Minibinder design against a YCII-related domain-containing protein

The target is a YCII-related domain-containing protein from Actinomycetota.

Target sequence: MSTFVFIYRSPKDYTPSSEAIDQWTAWFDQLGDNVVNRGDRVVGRSTLGGAPADTVLGGYSLVRADDLEAAVALAKGCPILEQSGGVEVGELAAPND

Starting binder: SSENDRIARELVAKGTALLAELLRIAQEARDPKRRDRLGWMWRTLNAYFQEKVMAYKATTDEEEKRRINGRLRQLAQAVGEYAAKNA

Folding the sequences together gives this model.
């Protein structure tokens, strides 16, 4: 079992509706004990290097799962995917003693 | 100042009051999981709200002001509905 970061990419002008709020609430409830940290919304941004993107860095969560395939399966339920956004899933390296 | 500025002031006042109510609900929750969920939602919705307020202040374009007022109205309604569901 490893810890994964979910990096949320939001449309530049995104504003949550009541429906979106309900969907996010339901999704986190479905994740249940897989949630390590619900994360935070990103409010200040600066991108160094790379090309401009259509979406912006919106926030993150930390999630535990058995492997990357399991983490991706959990991320597929994220409401942002139906809101013109995306989720980047990264496996965090295990800490060494 | 314009009709957009008057509308924005009313929406900011309304949204601010609704976010304060949600924060109170979150702070008074006795169950740690419920308090964590409500606190997270408050932080998230408050951040969106402040972003729209700052965007409004940064523009002189009346069409953009109208669009931002639409988003402030949407946020205020969404916060109010969430707070009511969790009161």
């Amino acid at each position: 079992m490893s810890t994964f970061v979910f990096i949320y990419r939001s449309p530049k002008d995104y504003t949550p509706s009541s429906e979106a709020i309900d969907q996010w609430t339901a999704w986190f409830d479905q994740l249940g004990d897989n949630v390590v940290n619900r994360g935070d919304r990103v409010v200040g941004r600066s991108t160094l290097g790379g090309a401009p993107a259509d979406t912006v860095l919106g926030g993150y969560s930390l999630v535990r799962a058995d492997d990357l395939e399991a983490a991706v399966a959990l991320a597929k339920g994220c409401p942002i995917l139906e809101q013109s956004g995306g989720v980047e899933v990264g496996e965090l390296a295990a800490p060494n003693d | 100042s314009s009709e957009n500025d008057r509308i924005a002031r009313e929406l900011v006042a309304k949204g601010t009051a609704l976010l304060a109510e949600l924060l109170r609900i979150a702070q008074e929750a006795r169950d740690p999981k419920r308090r964590d969920r409500l606190g997270w939602m408050w932080r998230t919705l408050n951040a969106y709200f402040q972003e729209k307020v700052m965007a409004y202040k940064a523009t002189t374009d009346e069409e953009e002001k109208r669009r931002i007022n639409g988003r402030l109205r949407q946020l205020a309604q969404a916060v109010g509905e969430y707070a009511a569901k969790n009161a």

All structures and binding effects here are computed predictions, not experimental findings.

1. W42H, in the binder's second helix, is predicted to be harmless, with no clear gain. Neither side chain makes lasting contact with the target, which probably explains the tolerance. The starting design remains the incumbent, the best so far.

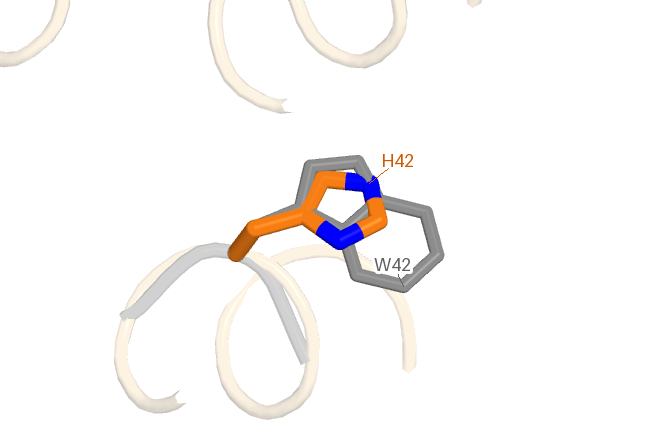
W42H, with no target residue near enough to draw; close-ups show old side chains in gray, new ones in orange and target residues in blue. Throughout, dashed lines are the polar contacts of just the one model drawn; the description keeps to bonds found in a majority of the models.

2. A78K, in the third helix, is expected to reduce affinity. The alanine only grazes the target's P16, S17, S18 and I21. Lysine reaches further, lying against S18 and I21, hydrogen-bonding to S18 and forming a salt bridge with D22. However, binder W40, M41 and A47 lose contacts with target G39, I21 and R41, respectively. The long side chain may push the binder out of position, and it is dropped.

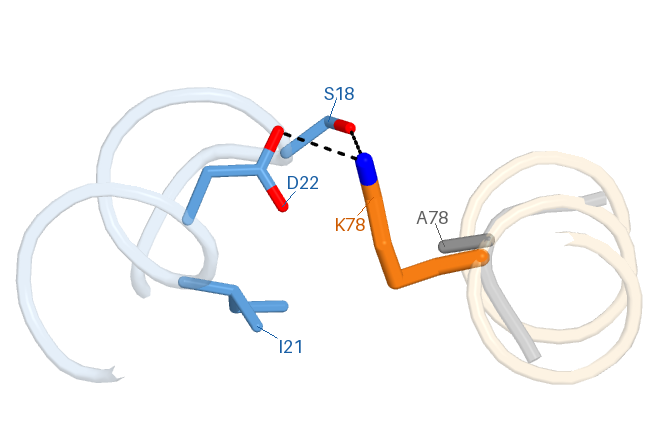
A78K beside target S18, I21 and D22, with the old binder overlaid on the new pose.

3. With L45F in the second helix and L75Y in the third, predicted binding is much weaker. Phenylalanine keeps the leucine's contact with target I21, while tyrosine trades packing against target T15 and P16 for a hydrogen bond to the P16 backbone. Binder W40, A47 and K52 also lose contacts. The rings may be too bulky here, though neither replacement is tested alone. Both leucines stay.

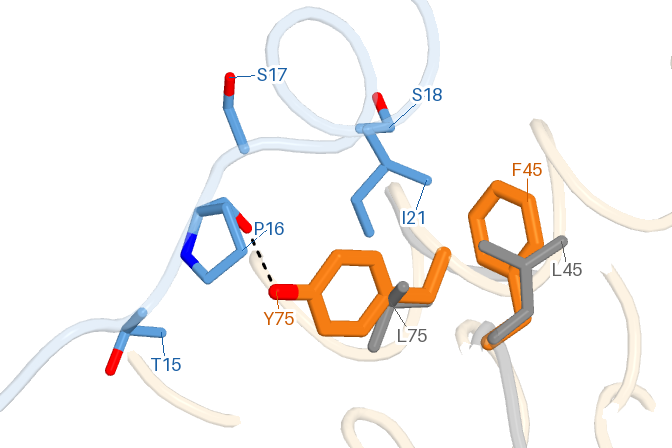
L45F and L75Y with target T15, P16, S17, S18 and I21, the old binder overlaid on the new pose.

4. E81N, in the third helix, leaves predicted binding about the same. Asparagine hydrogen-bonds to target S18 just as glutamate does, so this contact seems not to need a charge. The incumbent stands.

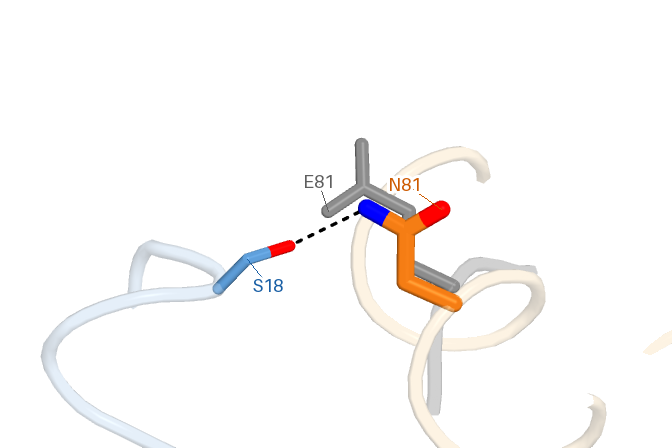
E81N next to target S18.

5. M41Q, in the second helix, is predicted to impair binding. Methionine rests against target I21, whereas glutamine hydrogen-bonds to the I21 backbone and to T25. Among other shifts, binder Y48 loses its hydrogen bond to target R41. The new polar contacts probably compensate poorly for leaving a hydrophobic side chain less well covered, and methionine is retained.

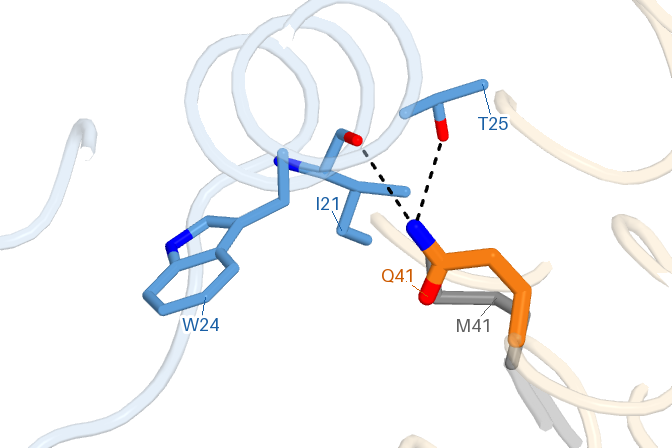
M41Q among target I21, W24 and T25.

6. Together, D36E and K52A in the second helix are expected to have little effect on affinity. Position 36 loses its salt bridge with target R38, and position 52 loses its hydrogen bonds to target T15 and the Y14 backbone, along with its packing against T15. These contacts appear dispensable, perhaps because water satisfies such polar groups about as well. Neither replacement is adopted.

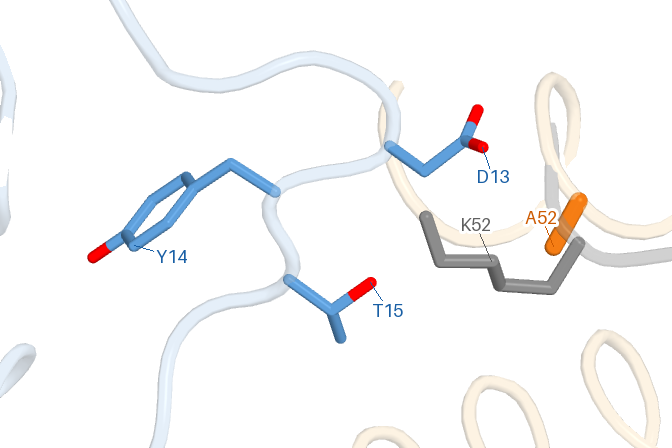
K52A near target D13, Y14 and T15.

7. The third-helix pair Q74R and A78Q is predicted to be harmful. Q74 hydrogen-bonds to the target backbone at T15 and P16, but arginine finds no stable partner. Glutamine at 78 adds hydrogen bonds to the target's S18 and P16 backbone, while binder W40, M41 and E51 lose contacts. Either replacement could be responsible, although the result echoes design 2 in suggesting limited room at 78. The incumbent is unchanged.

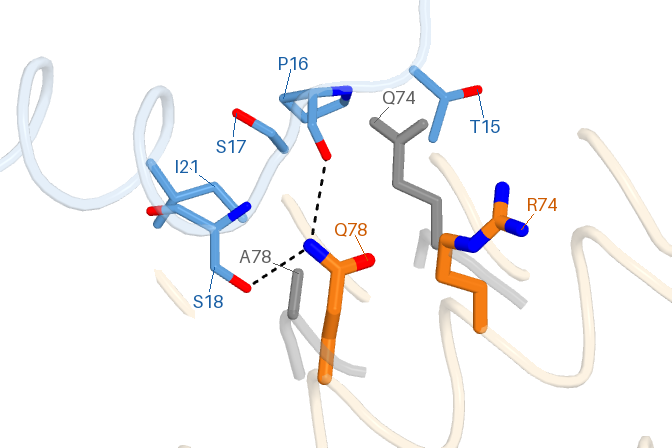
Q74R and A78Q along target T15, P16, S17, S18 and I21.

8. Predicted binding changes little with R37W and Y48Q, both in the second helix. Tryptophan keeps the arginine's contact with target R38 and extends to T25 and F28. Glutamine still lies against target P16 and R41, but loses the tyrosine's contact with Y14 and its hydrogen bond to R41. A gain at one site may offset a loss at the other. The pair is not kept.

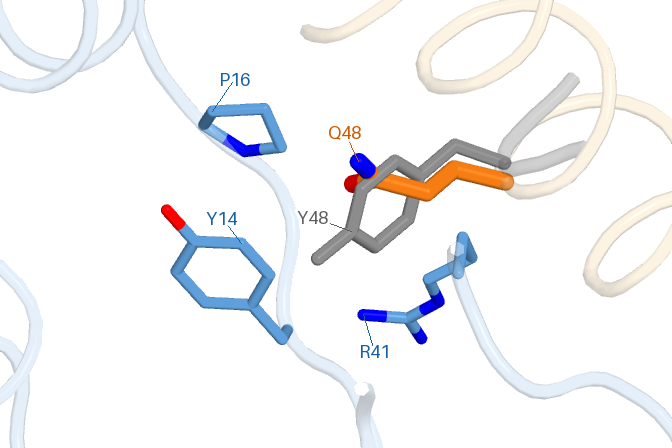
Y48Q with target Y14, P16 and R41.

9. K33S, in the second helix, is predicted to be harmless. Lysine only brushes target D33, and serine only brushes target R38, so this position seems peripheral. With nothing gained, the incumbent stays.

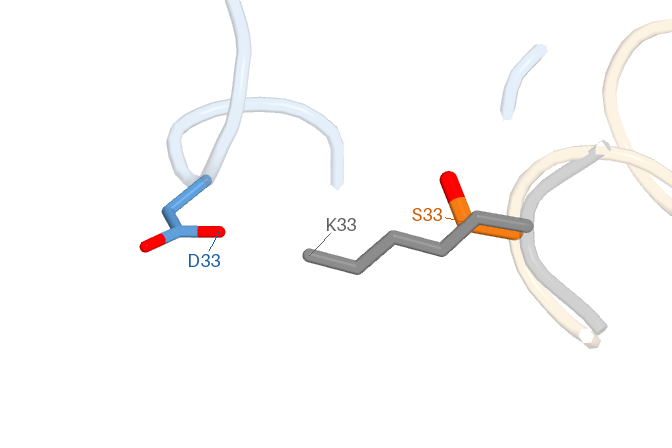
K33S and target D33.

10. D36W is expected to reduce affinity. Tryptophan leans on target R38 in place of the aspartate's salt bridge, and binder Y48 loses its hydrogen bond to target R41. Since design 6 tolerates losing the same bridge, the large ring is the likelier cause. Aspartate is retained.

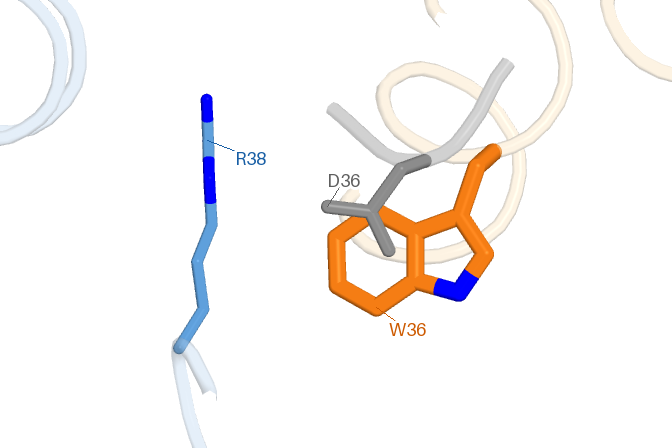
D36W against target R38.

11. R71Q with A83V, both in the third helix, is predicted to improve binding. Arginine forms a salt bridge and a backbone hydrogen bond with target D13 and lies against D13 and T15. Glutamine keeps a hydrogen bond to D13 and the T15 contact, without the charge pairing. Position 83 has no lasting target contact as either residue. The contacts do not explain the gain, and neither replacement can be credited alone. This design becomes the incumbent.

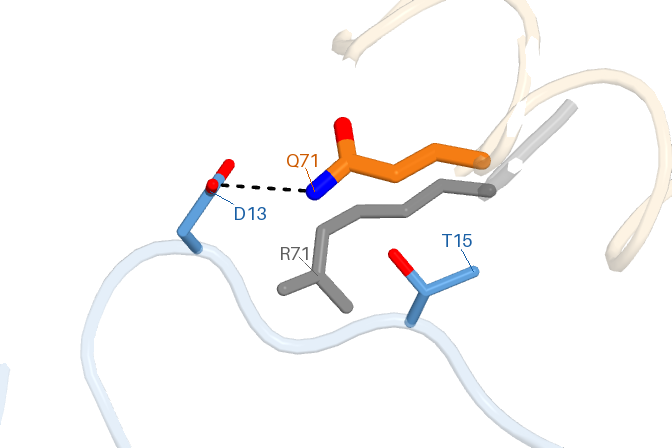
R71Q beside target D13 and T15.

12. Adding Y82L, in the third helix, is expected to enhance affinity. Tyrosine touches target I21, while leucine fits against both I21 and S18. Binder W40 now also reaches target I21 and W24, and binder R37 reaches T25, although binder Q74 loses a hydrogen bond to the target's P16 backbone. The smaller hydrophobic side chain probably lets the binder settle more closely onto this target helix. Y82L joins R71Q and A83V in the incumbent.

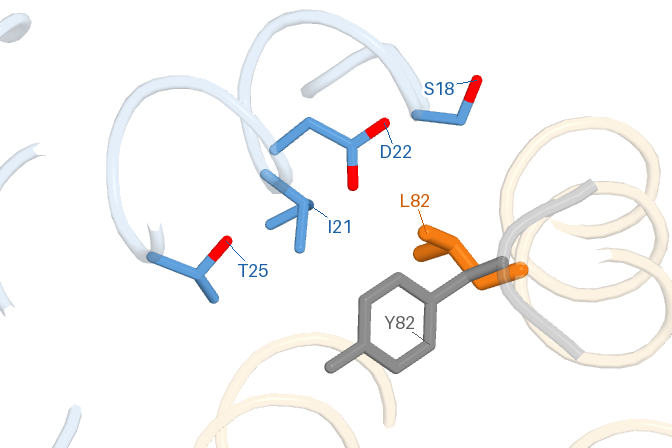
Y82L with target S18, I21, D22 and T25.

13. Y48Q, now alone on the new incumbent, is predicted to be harmful. As in design 8, contacts with target P16 and R41 survive, while the Y14 contact and the hydrogen bond to R41 disappear. R37W may have masked this cost earlier, though the backgrounds also differ. Tyrosine stays.

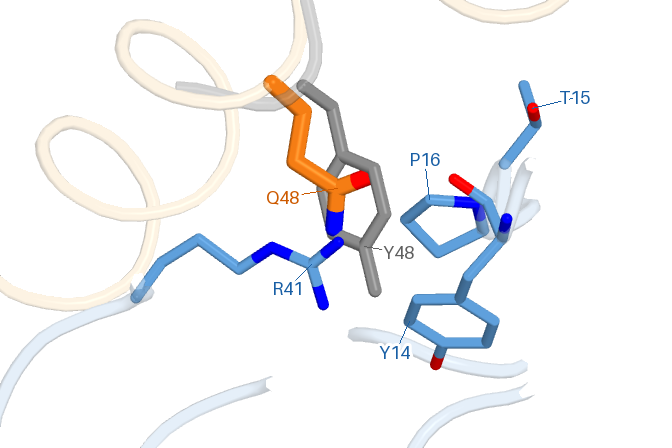
Y48Q near target Y14, T15, P16 and R41.

14. K33N with K52V makes no clear difference to predicted binding. Neither residue at 33 engages the target. Valine at 52 gives up the lysine's hydrogen bond to target T15 and hardly reaches it, while binder Y48, Q71 and Q74 make contacts with T15. Lysine again seems optional at both sites, and the incumbent stands.

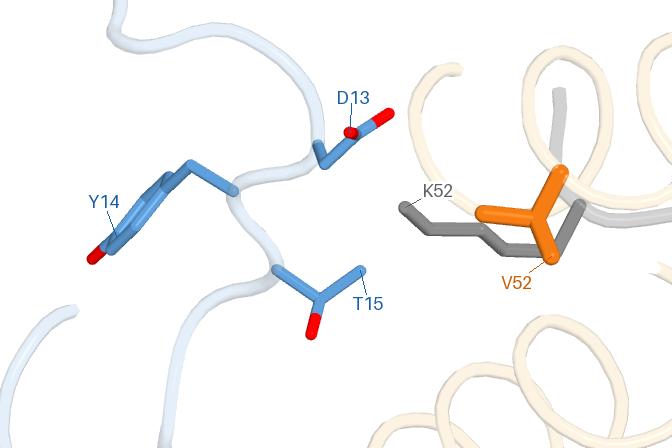
K52V near target D13, Y14 and T15.

15. Combining K33H and Y48H is predicted to be harmless. H33 only skims target R38. H48 loses the hydrogen bond to target R41 but, unlike glutamine, keeps the packing against Y14, P16 and R41. This suggests that the ring matters more than the hydroxyl. The pair offers no advantage and is not adopted.

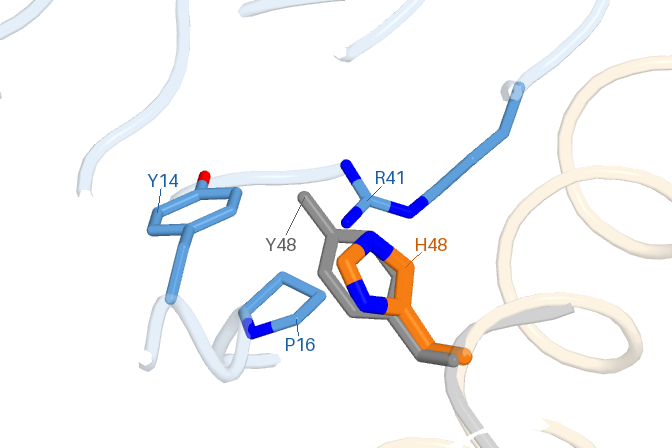
Y48H among target Y14, P16 and R41.

16. With E51A, in the second helix, predicted binding is weaker. The incumbent's glutamate forms salt bridges with target R41 and R45, whereas alanine merely touches V43. Removing the negative charge beside two arginines is the likely cost, so glutamate is retained.

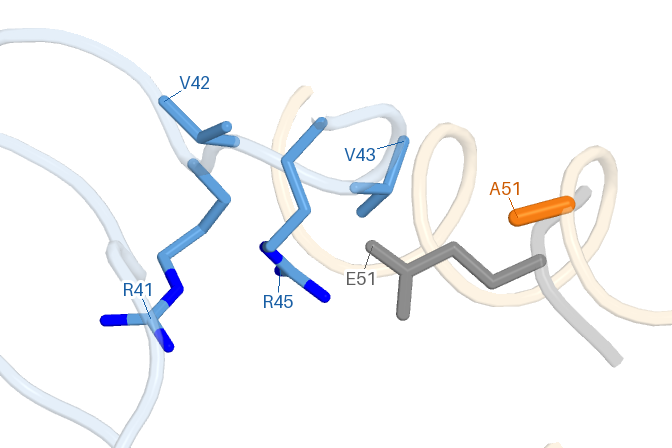
E51A with target R41, V42, V43 and R45.

The best design overall is design 12, carrying R71Q, Y82L and A83V. Its interface is modelled with confidence, and its predicted binding is stronger than that of the starting binder.

Final binder: SSENDRIARELVAKGTALLAELLRIAQEARDPKRRDRLGWMWRTLNAYFQEKVMAYKATTDEEEKRRINGQLRQLAQAVGELVAKNA

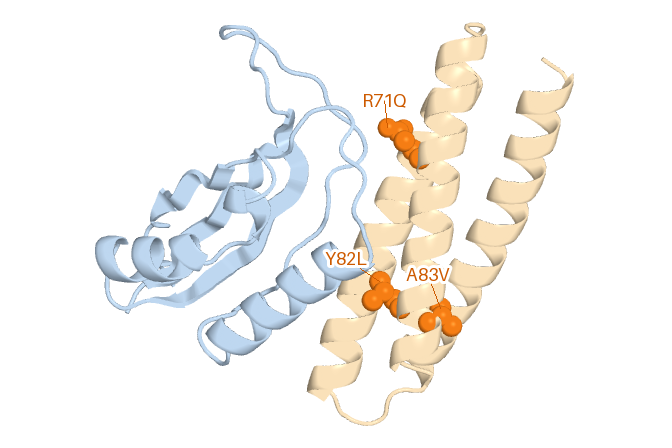
The final complex, with the target in pale blue, the binder in pale orange and side chains that differ from the start as orange spheres.

The predictions favor close hydrophobic packing on the target helix bearing I21, W24, T25 and F28. Binder W40, M41, L45 and L82 supply it, with leucine preferred to tyrosine at 82 and methionine to glutamine at 41. Alongside, L75 covers target T15 and P16, and a small alanine suits position 78, near target S17 and S18. Position 48 appears to need a ring, tyrosine or histidine, against target Y14, P16 and R41, and position 51 an acidic side chain facing target R41 and R45.

Binder positions 33, 42, 52 and 81 tolerate the replacements tried. The models favor keeping Q71 and V83 together, their separate effects being unknown. They argue against tryptophan at 36, long side chains at 78 and, most strongly, aromatic rings at 45 and 75 together. Extra hydrogen bonds or salt bridges are not expected to help when they disturb the surrounding fit.